# Variants of an antibody Fv against interleukin-4

The target is interleukin-4 from *Cercocebus atys*: HNCHIALREIIETLNSLTEQKTLCTKLTITDILAASKNTTEKETFCRAATVLRQFYSHHEKDTRCLGASAQQFHRHKQLIRFLKRLDRNLWGLAGLNSCPVKEASQSTLEDFLERLKTIMREKYSKCSS

The starting Fv, with heavy (HC) and light (LC) chains each numbered sequentially: VH: QVQLVQSGAEVKKPGSSVKVSCKASGYTFSDYDIHWVRQAPGQGLEWMGEILVLLSITDYNQRFKGRVTITADESTSTAYMELSSLRSEDTAVYYCARALSFDTSALDIWGQGTLVTVSS VL: DIVMTQTPLSLSVTPGQPASISCRSSQSLVLGSLGLFLHWYLQKPGQSPQLLIYEVSNRASGVPDRFSGSGSGTDFTLKISRVEAEDVGVYYCMQDKQYPPTFGQGTKLEIK

The predicted pose of the binder on its target:
């Protein structure tokens, strides 16, 4: 019941984020989620949140994202706002004090978000209510 | 402790320009956007524009048709708003304000306001 | 530009009683299921505006918990569970989904 509500908000946020296909979403990130095997559900949530946080912390004011026009500037502001919201929701679901990470791979933000959306949709379909 | 302090009231003639200053203290000036909002007497609030201080990226409300220029001086932690070709309807209190974070125009710290009177 | 319409424009409240202020936008302020683009300010008499609520429902630092915000789509509400004398002033909603950001016309709250 409650897992449907939380996962639905995450999936809807991801739907909005993945509609944006810009130079910014093609930037490379350190993907600590894709590199891991045998990950628990709480670890999945916290690692995803960590990837998102690293992205917006490093690229919030990245000139490759800000663009030359006011419209591009505001679109980037919206991207960052949704990434921060997604981080907060995932971290809340994880319920952990720390998120230990040993392995990393490289992905674009775009590919990471699509993979995360697939993972969250699968978890939603298995959610009992 | 975190505050924005604006320059004093001004009286101007139509057709002239005004430049209002906004000095920041108590925080790292280049970490936050500065916005400008005005309020005509007895009226509501009108957004004029903003500057991303770190990179000097600006955006303006097109209702001002290029009459507004917003700048920032990191060395003095001061933002400026200049409004040219003044008209009597530009009589207002002009506020500078700091955005809560990069990704929002929620304005968490406001200057005290600067009254600009344009008399014909 | 997105037009923000507040109701009522003026409100007289007995201390200790609740108050409710509505804000309606001419276009949806929601992306997905989230109403992230609506903020509330209070301008007390003779003062600059101060941020009360950001992103629909988040209280700004130092804002008492008797203030709450809700809404989605085009309809948003600010509630004060028990009005105190210090709550007197003009309340403004503001959207920042579409630039320029625009404000409602304001709701004046007075103590009866």
């Amino acid at each position: 019941h409650n897992c449907h509500i939380a996962l639905r908000e995450i999936i809807e946020t991801l739907n909005s984020l993945t509609e944006q296909k810009t130079l910014c979403t093609k930037l490379t990130i350190t993907d600590i989620l894709a590199a891991s095997k045998n990950t628990t559900e709480k670890e999945t949530f916290c690692r995803a949140a960590t990837v998102l946080r690293q992205f917006y912390s490093h690229h919030e004011k990245d000139t490759r994202c800000l663009g030359a026009s006011a419209q591009q500037f505001h679109r980037h502001k919206q991207l960052i706002r949704f990434l921060k919201r997604l981080d907060r929701n995932l971290w809340g679901l994880a319920g952990l004090n720390s998120c230990p990470v040993k392995e990393a791979s490289q992905s674009t933000l775009e590919d990471f978000l699509e993979r995360l959306k697939t993972i969250m949709r699968e978890k939603y379909s298995k959610c009992s209510s | 402790q975190v505050q924005l302090v604006q320059s004093g009231a001004e009286v101007k003639k139509p057709g002239s320009s005004v430049k209002v200053s906004c000095k920041a203290s108590g925080y790292t000036f280049s970490d936050y956007d500065i916005h400008w909002v005005r309020q005509a007497p007895g009226q509501g609030l009108e957004w004029m524009g903003e500057i991303l201080v770190l990179l000097s990226i600006t955006d303006y409300n097109q209702r001002f048709k290029g009459r507004v220029t917003i700048t920032a001086d990191e060395s003095t932690s001061t933002a400026y708003m200049e409004l040219s070709s003044l008209r009597s309807e530009d009589t207002a209190v002009y506020y500078c304000a700091r955005a809560l974070s990069f990704d929002t125009s929620a304005l968490d710290i406001w200057g005290q306001g600067t009254l600009v009177t344009v008399s014909s | 530009d997105i037009v923000m319409t507040q109701t009522p424009l003026s409100l007289s409240v007995t201390p200790g009683q609740p108050a409710s202020i509505s804000c309606r936008s001419s276009q949806s302020l929601v992306l997905g299921s989230l109403g992230l683009f609506l903020h509330w300010y209070l301008q007390k008499p003779g003062q600059s505006p101060q941020l009360l609520i950001y992103e629909v429902s988040n209280r700004a630092s130092g804002v008492p918990d008797r203030f709450s915000g809700s809404g989605s789509g085009t309809d948003f509400t600010l509630k004060i569970s028990r009005v105190e004398a210090e709550d007197v002033g003009v309340y403004y909603c503001m959207q920042d989904k579409q630039y320029p950001p625009t404000f409602g016309q304001g709701t004046k709250l007075e103590i009866k």

All structures and binding effects described here are computed, not measured.

## HC D33Y

What happens when tyrosine replaces HC Asp33 in CDR-H1? Predicted binding is greatly reduced. The aspartate forms a salt bridge with target Lys77, whereas tyrosine only rests against it. Although new polar contacts appear elsewhere, CDR-H2 loses some packing against target Lys61, Leu66 and Phe73, so the ring may be too bulky here.

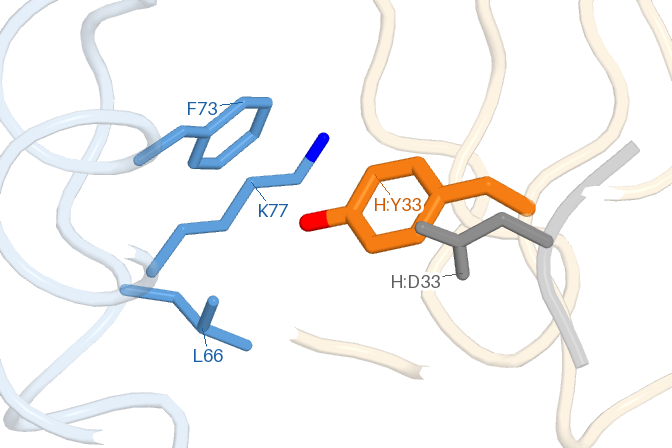
HC D33Y, with the old side chain in gray, the new one in orange, and target Leu66, Phe73 and Lys77 in blue. Throughout, dashed lines are the polar contacts of just the one model drawn; a bond that most other predictions lack is treated as absent in the text.

## HC D103R

How does a charge reversal in CDR-H3, HC D103R, fare? This mutant is a far poorer predicted binder. Despite lying near target Glu60, the aspartate pairs with Lys84 and touches Ile80 and Arg81. Arginine instead pairs with target Glu12 in a different binding pose, plausibly because the original basic patch repels it.

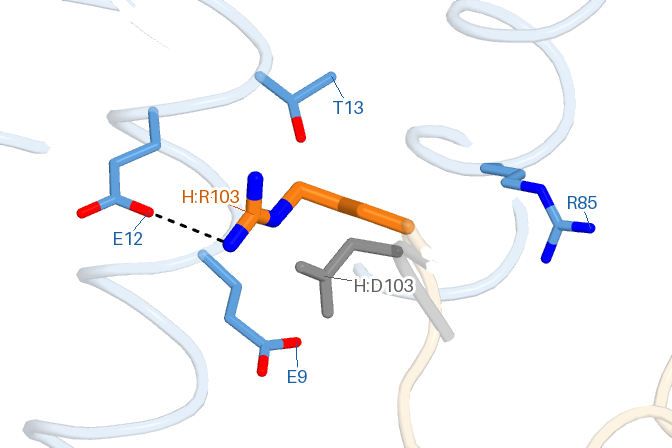
HC D103R, with the old binder overlaid on the new pose, near target Glu9, Glu12, Thr13 and Arg85.

## HC L54Q / LC L31V

What comes of combining HC L54Q in CDR-H2 with LC L31V in CDR-L1? Predicted binding is essentially unchanged. Glutamine gives up most of leucine's contact with target Lys61, while valine keeps target Phe82 and adds Gln78. The swaps may each be mild, or they may cancel.

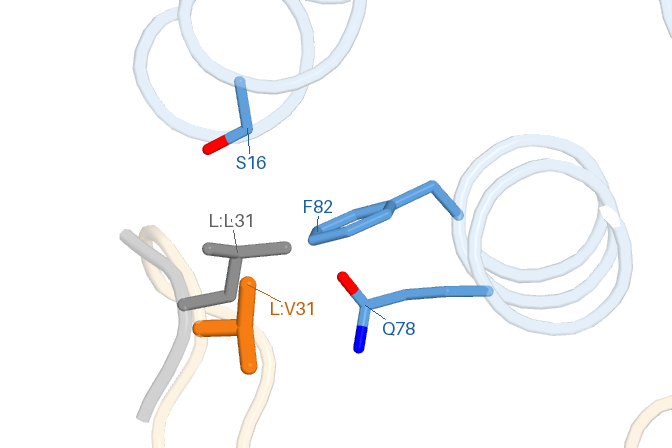
LC L31V beside target Ser16, Gln78 and Phe82.

## LC L36M/F37E

Do the neighboring CDR-L1 swaps LC L36M/F37E make a difference? Their predicted effect is about neutral. Both original residues touch target Arg81 and Phe82. Methionine merely grazes target Arg85, while glutamate forms a salt bridge with Arg81 that may offset the lost packing.

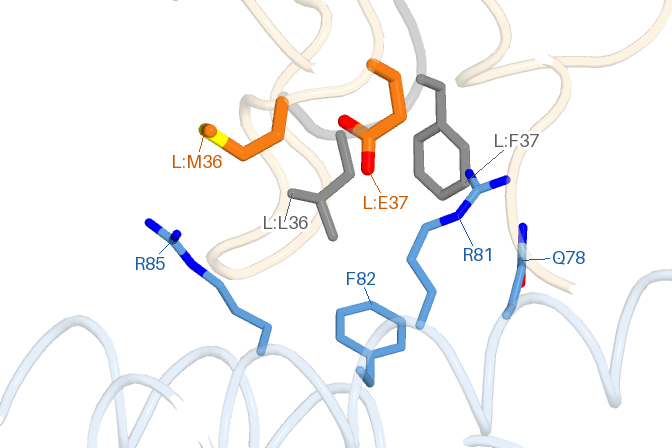
LC L36M/F37E with target Gln78, Arg81, Phe82 and Arg85.

## HC L52F

What does an aromatic ring do in place of HC Leu52 in CDR-H2? Predicted binding stays about level. Phenylalanine retains leucine's contacts with target Lys61 and Phe73 but loses Leu66, and contacts elsewhere are both gained and lost.

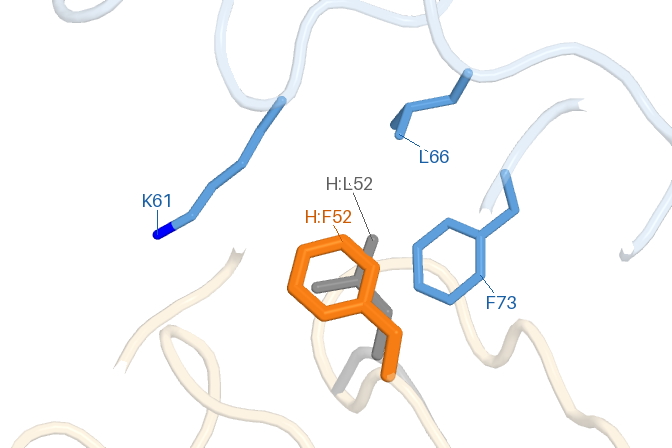
HC L52F among target Lys61, Leu66 and Phe73.

## LC S33G

What if LC S33G removes a side chain from CDR-L1? Predicted binding is improved, and this mutant replaces the starting Fv as the parent sequence. Neither residue does more than brush target Glu9 and Glu12. However, the backbone of neighboring LC Gly32 gains a hydrogen bond to target Thr13, while HC Asp103 loses one to target Arg81. Glycine's flexibility may let the loop settle against the helix.

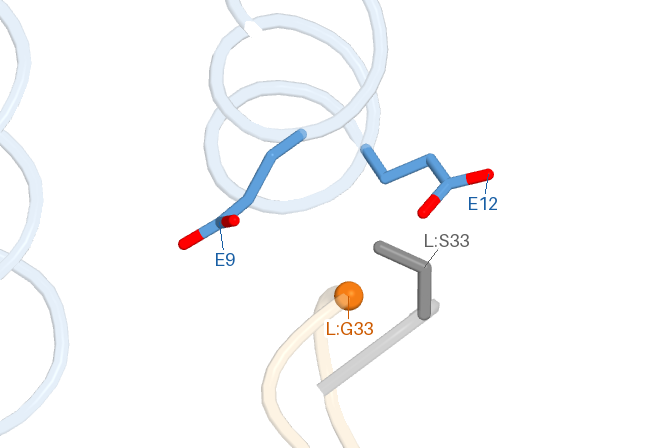
LC S33G near target Glu9 and Glu12.

## HC D33I

How does isoleucine serve in place of HC Asp33? The swap is computed to be favorable and joins the parent sequence. It trades the salt bridge to target Lys77 for nonpolar contact with Phe73, and the lysine still has HC Glu50 as a partner. Given the tyrosine result, this site seems to suit a hydrophobic side chain of moderate size.

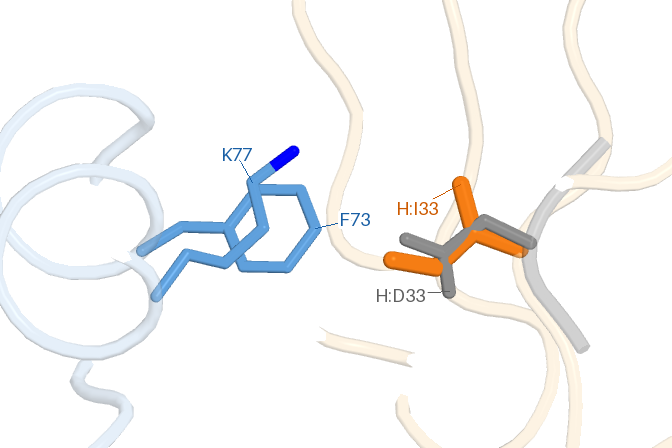
HC D33I beside target Phe73 and Lys77.

## HC L52F / LC L34I

What happens when HC L52F returns alongside LC L34I in CDR-L1? The mutant is a better predicted binder, and both swaps are carried forward. In this background HC Leu52 touches target Leu66 and Phe73, and phenylalanine adds Lys61. LC Ile34 lies against target Phe82 and Arg85, just as leucine does. The earlier neutral result for HC L52F hints that isoleucine matters, but the parent sequence has since changed, so neither swap can take sole credit.

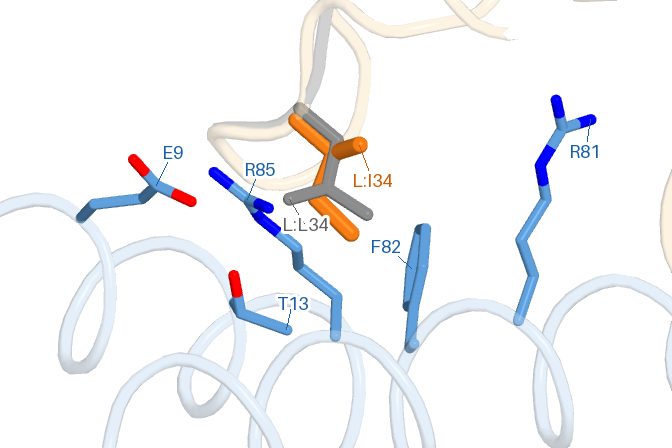
LC L34I with target residues including Phe82 and Arg85.

## HC I33T/F102I

How does HC I33T/F102I, spanning CDR-H1 and CDR-H3, compare with the parent sequence? Predicted binding is reduced. Threonine still meets target Phe73. HC Phe102 nestles among target Glu60, Leu66, Phe73, His76, Lys77 and Ile80, of which isoleucine reaches only Glu60. That lost packing is a likely cause, though the swaps are not separated here.

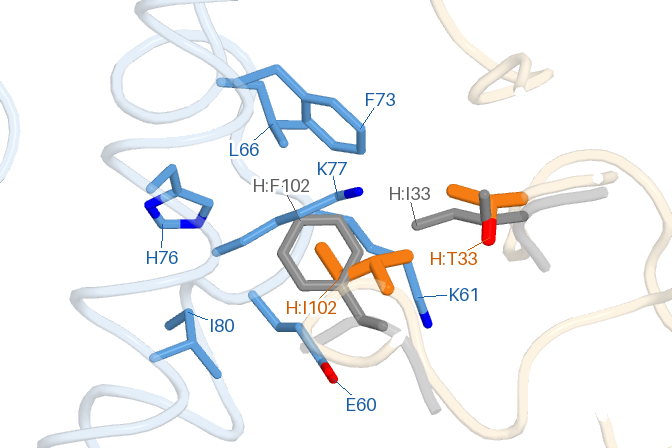
HC I33T/F102I with target residues including Glu60, Phe73, His76 and Ile80.

## HC I33T / LC I34L

And if HC I33T is paired with the reversion LC I34L? The predicted effect is negative. Threonine now scarcely reaches target Phe73, while leucine keeps target Phe82 and Arg85 and adds Glu9. Elsewhere, LC Glu55 loses its salt bridge to target Arg81. Either swap could be responsible.

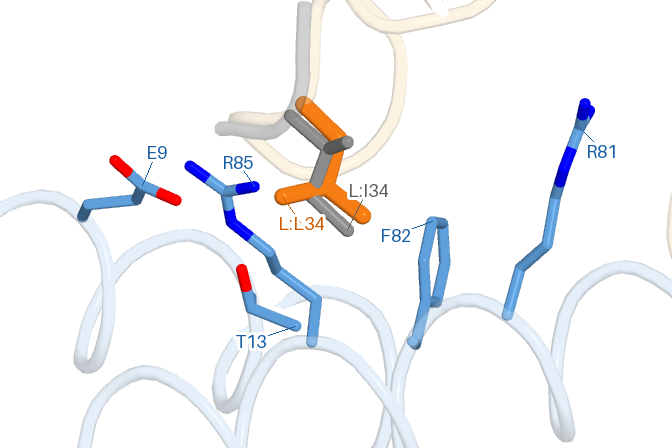
LC I34L with target residues including Glu9, Phe82 and Arg85.

## HC F102T

What does HC F102T do on its own? It is computed to be unfavorable. Threonine makes a hydrogen bond to target Glu60 but gives up the ring's other contacts. As with isoleucine, a smaller side chain apparently leaves this pocket underfilled.

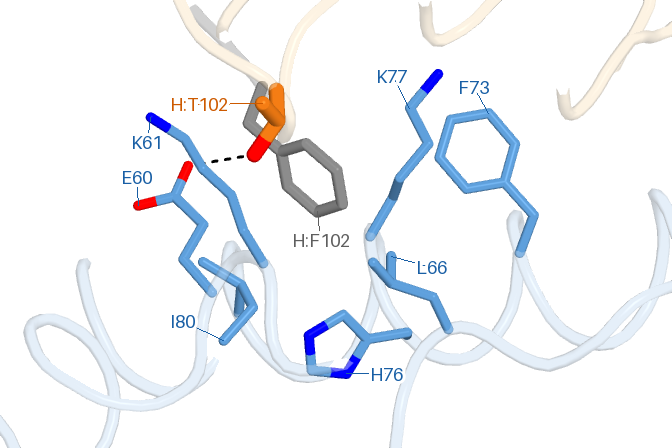
HC F102T with target residues including Glu60, Leu66, Phe73 and Ile80.

## HC L55V

Does shortening a CDR-H2 side chain with HC L55V matter? Predicted binding is about the same, and the parent sequence stays as it is. Valine keeps contact with target Leu66 and loses Thr63, suggesting that the latter contributes little.

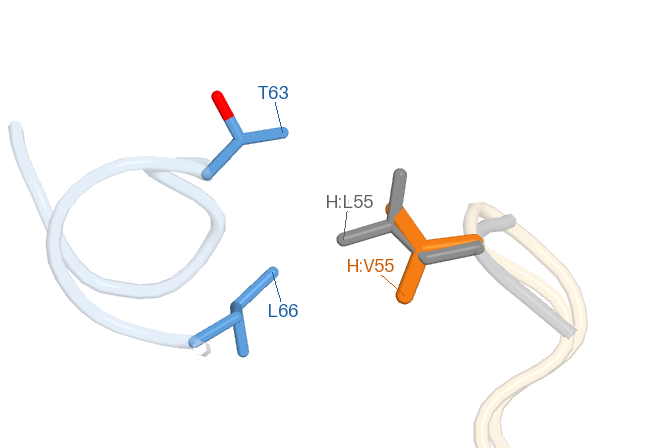
HC L55V next to target Thr63 and Leu66.

## LC I34D/E55D

What follows when LC I34D/E55D puts aspartates into CDR-L1 and CDR-L2? Predicted binding is slightly reduced. LC Asp34 exchanges packing against target Phe82 and Arg85 for a backbone hydrogen bond to Arg85. LC Asp55 preserves the salt bridge to target Arg81, so the lost nonpolar contact may be the cost, although neither swap is tested alone.

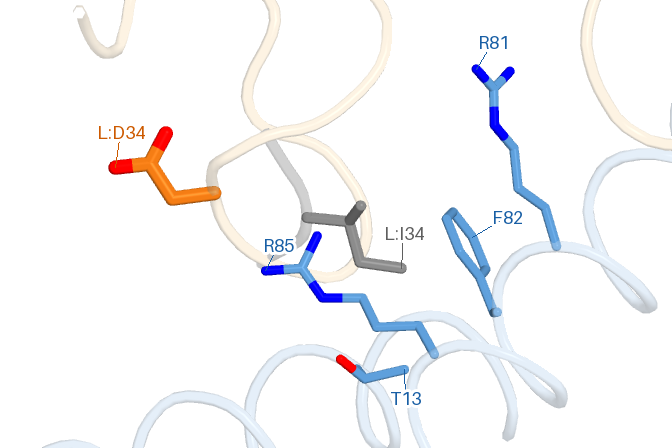
LC I34D near target Thr13, Arg81, Phe82 and Arg85.

## LC L31Y/Y99S

What if LC L31Y/Y99S adds a tyrosine to CDR-L1 and removes one from CDR-L3? The result is a poorer predicted binder. LC Tyr31 touches target Gln78 and Phe82, as leucine does. LC Tyr99 leans on target His74 and hydrogen-bonds to Lys77, whereas serine hardly reaches the histidine and loses the bond. This loss may explain the result, but the added bulk at LC position 31 could also contribute.

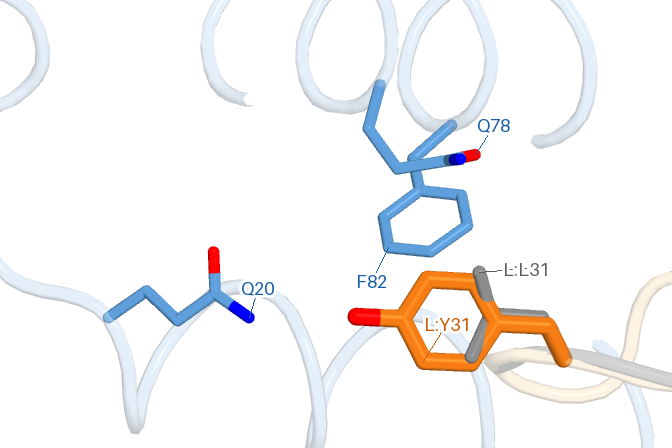
LC L31Y beside target Gln20, Gln78 and Phe82.

## What interleukin-4 wants from a binder

The best design carries HC D33I/L52F and LC S33G/L34I, and its predicted binding is greatly improved over the start, with a confidently modelled interface.

Its sequence: VH: QVQLVQSGAEVKKPGSSVKVSCKASGYTFSDYIIHWVRQAPGQGLEWMGEIFVLLSITDYNQRFKGRVTITADESTSTAYMELSSLRSEDTAVYYCARALSFDTSALDIWGQGTLVTVSS VL: DIVMTQTPLSLSVTPGQPASISCRSSQSLVLGGIGLFLHWYLQKPGQSPQLLIYEVSNRASGVPDRFSGSGSGTDFTLKISRVEAEDVGVYYCMQDKQYPPTFGQGTKLEIK

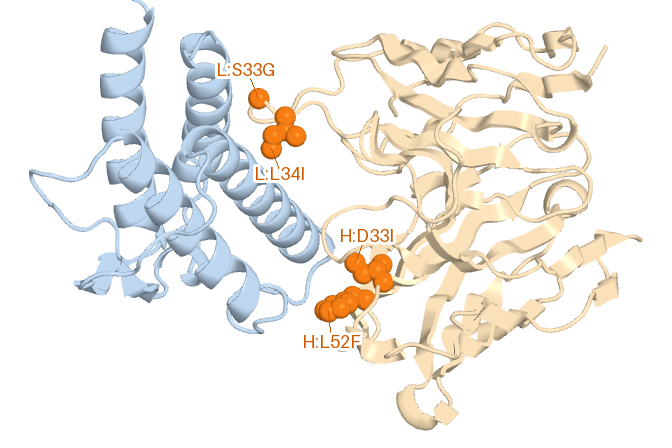
The final complex, with the target in pale blue, the binder in pale orange, and the side chains that differ from the start as orange spheres.

The predictions favor hydrophobic cover around target Leu66 and Phe73: a large ring at HC Phe102 and a medium-sized aliphatic side chain at HC Ile33, with HC Phe52 alongside. A second patch, around target Phe82 and Arg85, takes nonpolar LC Leu31 and Ile34, with glycine preferred to serine at LC position 33.

The target's basic residues are met by acids. In the model, HC Asp103 pairs with target Lys84, HC Glu50 with target Lys77, and LC Glu55 and Asp96 with target Arg81. LC Tyr99 offers both a ring and a hydroxyl to target His74 and Lys77, and is probably worth keeping.

HC position 55 tolerates a shorter side chain, but the predictions argue against tyrosine at HC position 33, smaller replacements for HC Phe102, and arginine in place of HC Asp103.